The target is septicolysin, shown here as a sequence that may represent a single domain of the protein: MKLAEALLLRSDQQKKIISLKQRINANVLVQDGDKPSEDPNELLKQVFSLIQEFQKLSYAIHETNALTKLNDGRSLLALLSLRDELVEQHKTLTTAISNTSRESDRYSTREIKWHKVIPVSSLQKQADDISLKLRDLNVLIQSNNWKIDLIGA

Its binding site is largely helical and brings together residues from near both ends of the chain. The starting binder is a 71-residue miniprotein: GEAEAFEKLLTPILAAIKNGTLTKLEDFDKFFDKIAKKVPGVSDKEKAMMKIQLKQLAGMYLGEDEPMIPQ

Co-folded model of the target and the binder:
């Protein structure tokens, strides 16, 4: 199994686990004289089996991310760490830009102007530079995820 | 194999974004289905998996957010 396939399978398993949990919670309490739509004991058996499969797959994914080096010698884990750093920097910049445009300015009856301490153009340029890095890094990571075999698969 | 098929799908998608043939993420599915017919040696299941990931990449280039699958 390729690492890319394993990631999608884990994502699908997690969606199924969330759905099973919601179905259990909807069926554990009923009014006297009513019966649940589904047997919560059977749903528990199903979700516990799926949680075990999810954790085995997750362990194999984590091991593969940690131990794999790309053909150029770069660590896959180091690239994933860099991506997380760039995501947080981009989020910080976009949040800062959002706060330069507050709703309260539209309802002010005073002529007192708001001062933008950092030019929006400077924040936007930094965000655009990070977005370019993120696009290139994601292409690199996802292309390699189709080359990498899942450890223990 | 799968890595070669992914590159054969990725290259025309990025080219179409760069040259303005693909401008909106809502048009991605039609574009992908057209080019995927030309890529042999992978199953329809593998192509469907690649479509999910390539749509996420295309969304980043087009400035339309798609949820990223955690790694």
């Amino acid at each position: 199994m390729k690492l890319a396939e394993a990631l999608l399978l884990r994502s699908d398993q997690q969606k199924k686990i969330i759905s099973l949990k919601q179905r259990i919670n909807a069926n554990v309490l009923v009014q006297d004289g009513d019966k649940p739509s589904e047997d919560p004991n059977e749903l528990l058996k199903q979700v516990f089996s799926l949680i075990q499969e999810f954790q085995k797959l997750s362990y194999a994914i984590h091991e593969t991310n940690a131990l794999t080096k790309l053909n150029d010698g770069r660590s896959l884990l180091a690239l994933l760490s860099l991506r997380d750093e760039l995501v947080e920097q981009h989020k910080t910049l976009t949040t800062a830009i959002s706060n330069t445009s507050r709703e309260s300015d539209r309802y002010s009856t005073r002529e007192i102007k708001w001062h933008k301490v950092i030019p929006v153009s400077s924040l936007q340029k930094q965000a655009d530079d990070i977005s370019l890095k993120l696009r290139d890094l994601n292409v690199l990571i996802q292309s390699n995820n189709w080359k990498i075999d899942l450890i223990g698969a | 194999g799968e890595a070669e098929a992914f590159e054969k799908l990725l290259t025309p998608i990025l080219a179409a974004i760069k040259n303005g043939t693909l401008t909106k993420l809502e048009d991605f599915d039609k574009f992908f289905d057209k080019i995927a017919k030309k890529v042999p040696g992978v199953s329809d299941k593998e192509k469907a998996m690649m479509k999910i990931q390539l749509k996420q990449l295309a969304g980043m280039y087009l400035g339309e957010d798609e949820p990223m699958i955690p790694q």

The binder meets the site with helix 1, helix 3 and its C-terminal tail. All structures and effects described here come from computation rather than measurement, and they may not reflect real binding. Each mutant is compared with the parent sequence, meaning the best design up to that point.

Per the model, combining Glu7Pro, Met50Val, Ile52Val and Ile69Val probably impairs recognition of the target severely. In the parent, Glu7 hydrogen-bonds to target Ser143, Met50 rests on target Trp146, Ile52 on target Leu8, and Ile69 on target Leu7 and Leu8. The mutant cannot be placed reliably on the target. Proline may disrupt helix 1 and the valines may be too short, but these effects cannot be separated.

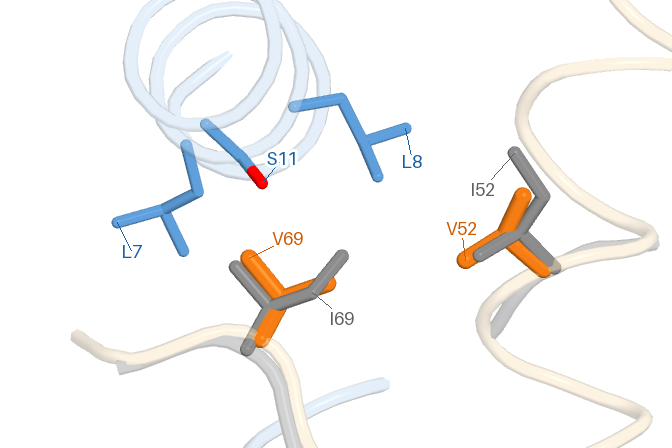
Ile69Val and Ile52Val beside target Leu7, Leu8 and Ser11, with old side chains gray, new ones orange and target residues blue. Only one of the repeated predictions is pictured each time, with dashes for its possible hydrogen bonds; the description keeps to bonds found in a majority of the models.

When Leu57Phe is put into the binder, predicted affinity falls sharply. Leu57, in helix 3, fits against target Asn138, Val139 and Gln142, whereas phenylalanine yields no dependable complex. Both side chains are hydrophobic, so the likely difficulty is the size and shape of the ring.

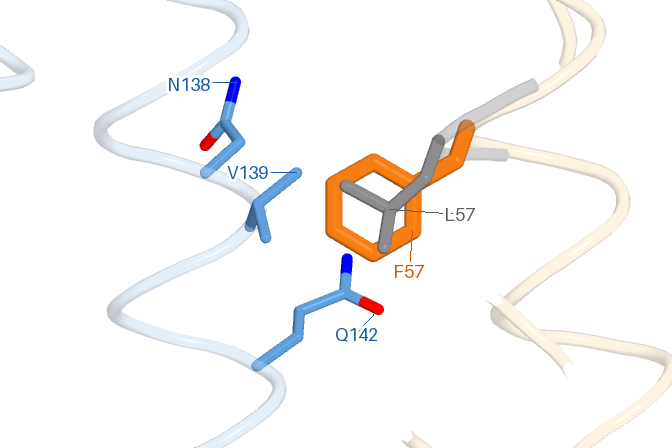
Leu57Phe with target Asn138, Val139 and Gln142.

The affinity of the Met50Phe, Leu57Gln, Met60Asp, Tyr61Phe mutant is estimated to be far lower than that of the parent sequence. Besides altering the contact with target Trp146, it changes the stretch of helix 3 in which Met60 lies on target Leu134, Arg135 and Asn138, and Tyr61 on target Arg135 and Val139. No credible binding arrangement emerges. Polar groups at 57 and 60 may spoil the packing, though no single mutation can be blamed.

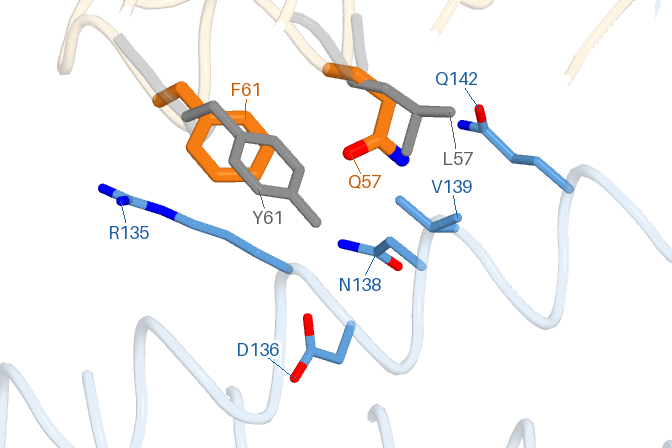
Leu57Gln and Tyr61Phe with target Arg135, Asp136, Asn138, Val139 and Gln142.

In the prediction, the Glu2Lys mutant seems to bind more strongly than the parent sequence. Glu2, in helix 1, holds a negative charge close to target Glu5. Lysine forms a salt bridge with that glutamate and still lies against target Trp146. Turning repulsion into attraction plausibly explains the gain, and Glu2Lys joins the parent sequence.

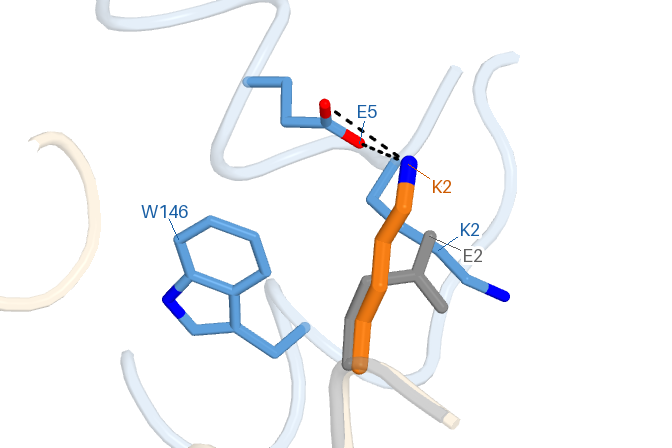
Binder Glu2Lys with the target's Lys2, Glu5 and Trp146.

With Met49Val, Leu57Thr, Met60Glu and Gln71Ile, the modelled grip on the target loosens greatly. In the parent, Met49 spans target Glu5, Leu8 and Trp146. The terminal Gln71 hydrogen-bonds through its side chain to target Asn65 and Asn145, which isoleucine cannot do. Valine and threonine also favor helices less than the residues they replace. The mutant has no trustworthy position on the target, so the cause remains uncertain.

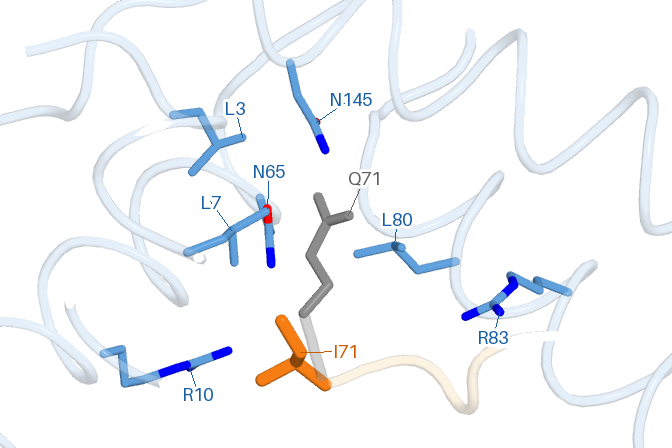
Gln71Ile amid target residues including Arg10, Asn65, Leu80 and Asn145.

According to the model, Gln53Phe probably enhances recognition of the target. Gln53, in helix 3, hydrogen-bonds to target Trp146 and the backbone of target Ala4. Phenylalanine gives up these bonds and packs among target Ala4, Leu8, Gln142 and Trp146. Filling this largely nonpolar space appears to be worth more than the hydrogen bonds, which water can also supply. Gln53Phe is carried forward.

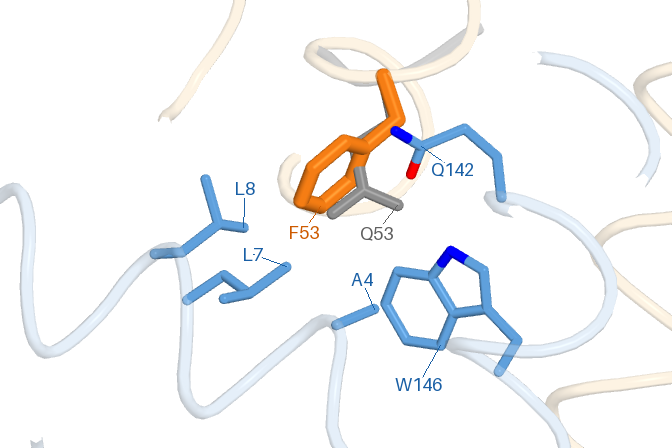
Gln53Phe with target Ala4, Leu7, Leu8, Gln142 and Trp146.

Introducing Met49His, Met60Phe, Ile69Thr and Pro70Glu lowers the expected affinity. His49 loses contact with target Glu5, Phe60 loses target Asn138, and Thr69 only grazes target Leu7 and Leu8. Glu70 keeps the backbone hydrogen bond to target Arg10. The decline may be the sum of several small losses in packing.

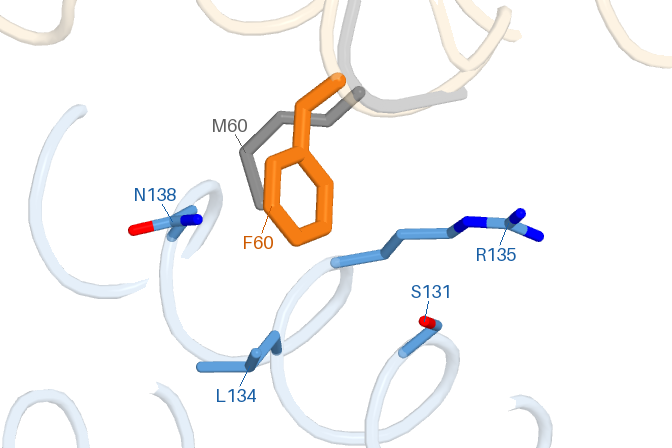
Met60Phe with target Ser131, Leu134, Arg135 and Asn138.

For the Phe6Ile, Ile52Phe, Phe53Gln, Met60Asn mutant, estimated affinity is far below that of the parent sequence. Ile6 keeps target Trp146 but loses the contacts that Phe6 makes with target Gln142 and Ser143. Phe52 still meets target Leu8, while Asn60 scarcely reaches the target. Binder Glu7 trades its bond to Ser143 for a salt bridge with target Lys147. Restoring Gln53 undoes a known gain and probably accounts for part of the loss.

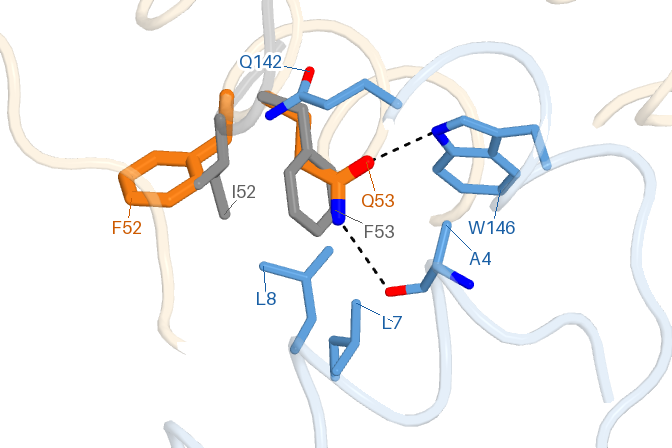
Phe53Gln and Ile52Phe with target Ala4, Leu7, Leu8, Gln142 and Trp146.

The Pro70Ser mutant appears, by computation, to bind about as strongly as the parent sequence. Either tail residue hydrogen-bonds to target Arg10 through its backbone, which suggests why the side chain matters little. The parent keeps proline.

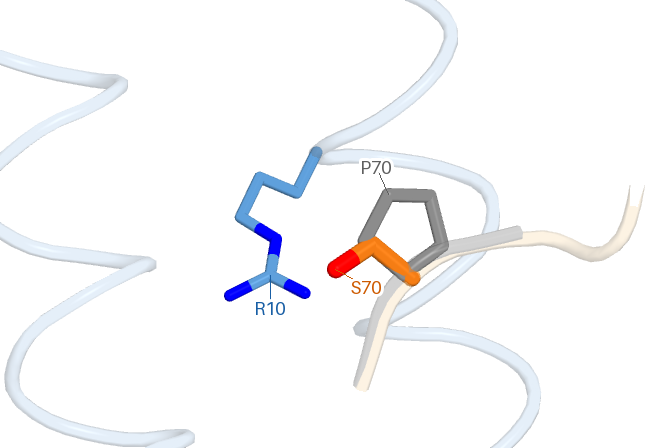
Pro70Ser with target Arg10.

Tyr61Glu loosens the predicted grip considerably. Tyrosine packs against target Arg135 and Val139, whereas glutamate forms a salt bridge with Arg135 and loses Val139. An exposed charge pair is apparently a poor exchange for the broad surface of a ring, and the nearby target Asp136 may also disfavor an acid.

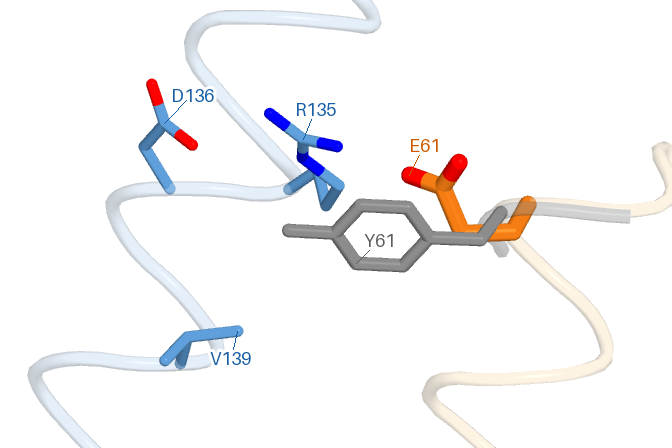
Tyr61Glu with target Arg135, Asp136 and Val139.

Per the model, Met60Gln probably leaves recognition of the target intact. Methionine's packing on target Leu134, Arg135 and Asn138 gives way to a hydrogen bond with Asn138. Elsewhere, binder Tyr61 bonds to target Asp136, and binder Met68 settles against target Asn138 and Gln142. Gains and losses seem to balance, and Met60 stays.

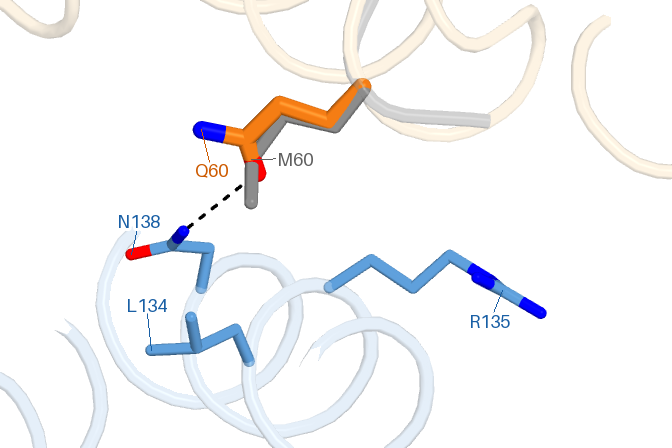
Met60Gln with target Leu134, Arg135 and Asn138.

When Lys2Gln, Phe53Leu, Met60Phe and Gln71Arg enter the binder together, computed affinity drops steeply. Gln2 lacks the salt bridge to target Glu5, Leu53 no longer packs on target Ala4 or Gln142, and Phe60 again misses target Asn138. Arg71 pairs with target Asp84 but abandons the hydrogen bonds to target Asn65 and Asn145. The new salt bridge evidently does not offset the combined losses.

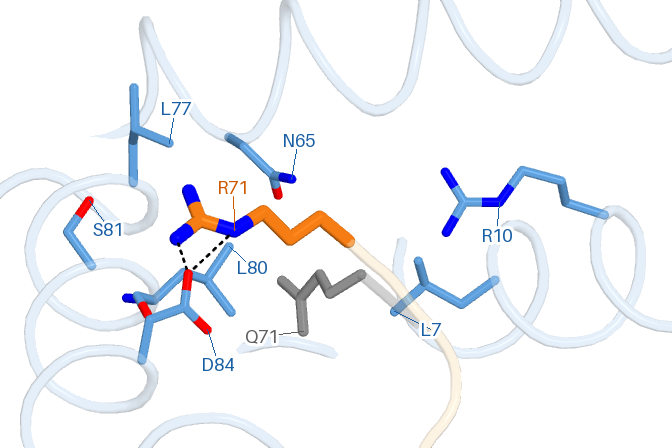
Gln71Arg amid target residues including Arg10, Asn65, Leu80 and Asp84.

The affinity of the Glu46Thr, Met50Gln, Tyr61Phe, Glu66Tyr mutant is estimated to exceed that of the parent sequence. Thr46, in helix 3, removes another negative charge near target Glu5 and just brushes target Trp146. Gln50 still rests on Trp146, and Phe61 retains target Arg135 and Val139 without the hydroxyl. Loop residue 66 makes no lasting contact in either form. Relief of repulsion is an attractive explanation, but it is not tested alone. All four mutations pass into the parent sequence.

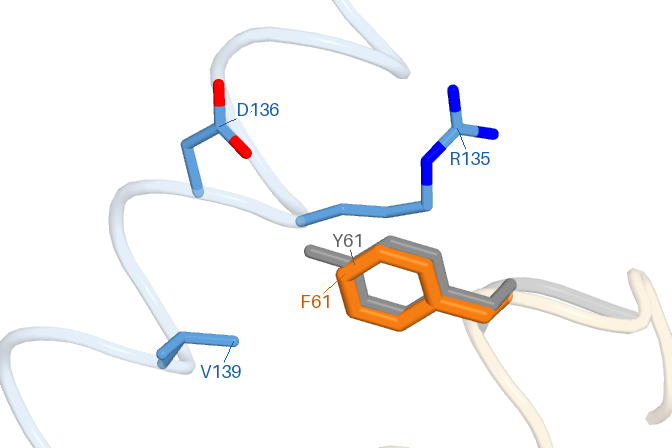
Tyr61Phe with target Arg135, Asp136 and Val139.

The Gln50His mutant seems to match the parent sequence in predicted binding strength. Histidine lies against target Trp146 as glutamine does, and small shifts elsewhere bring no net benefit. Gln50 is retained.

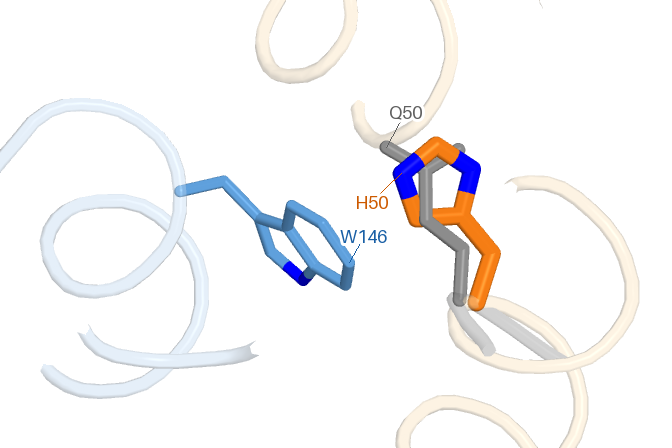
Gln50His with target Trp146.

With Phe6Ala, the modelled grip slackens. Alanine still touches target Trp146 but cannot reach target Gln142 or Ser143, and the neighboring binder Glu7 loses its hydrogen bond to Ser143. Ile6 shows the same losses, suggesting that the ring both covers this surface and helps position helix 1.

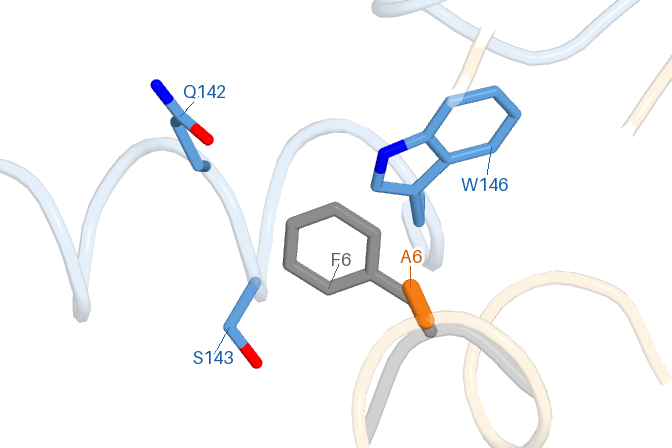
Phe6Ala with target Gln142, Ser143 and Trp146.

Gln50Ile probably leaves recognition unchanged, according to the model. Isoleucine also packs on target Trp146, so this position appears to accept polar and nonpolar side chains alike. The parent sequence stands.

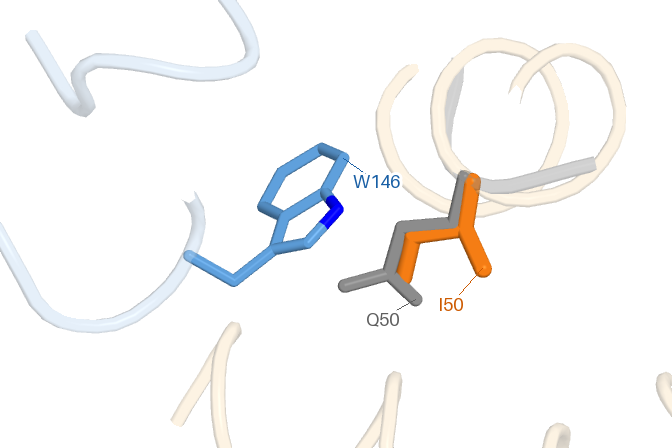
Gln50Ile with target Trp146.

The best design overall carries Glu2Lys, Glu46Thr, Met50Gln, Gln53Phe, Tyr61Phe and Glu66Tyr. It is predicted to bind far better than the starting binder, through a confidently modelled interface: GKAEAFEKLLTPILAAIKNGTLTKLEDFDKFFDKIAKKVPGVSDKTKAMQKIFLKQLAGMFLGEDYPMIPQ

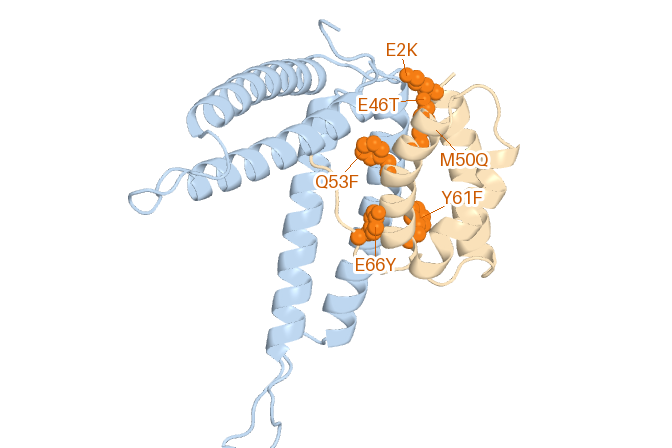
The final complex, with the target pale blue, the binder pale orange and side chains that differ from the start as orange spheres.

The predictions favor a binder that surrounds target Trp146 and Leu8 with nonpolar side chains. Phenylalanine suits binder positions 6 and 53, supported by Met49, Ile52 and Ile69. Against target Val139, they favor leucine at 57 and an aromatic ring at 61. Near target Glu5, they favor lysine at 2 and perhaps a neutral residue at 46. The tail is best left with Gln71 bonded to target Asn65 and Asn145, although its replacements are tested only in combination. There is more freedom at 50 (glutamine, histidine or isoleucine), 60 (methionine or glutamine) and 70 (proline or serine). The predictions argue against acids near target Glu5, a small side chain at 6, phenylalanine at 57, and giving up the ring at 53 or 61 for a hydrogen bond or salt bridge.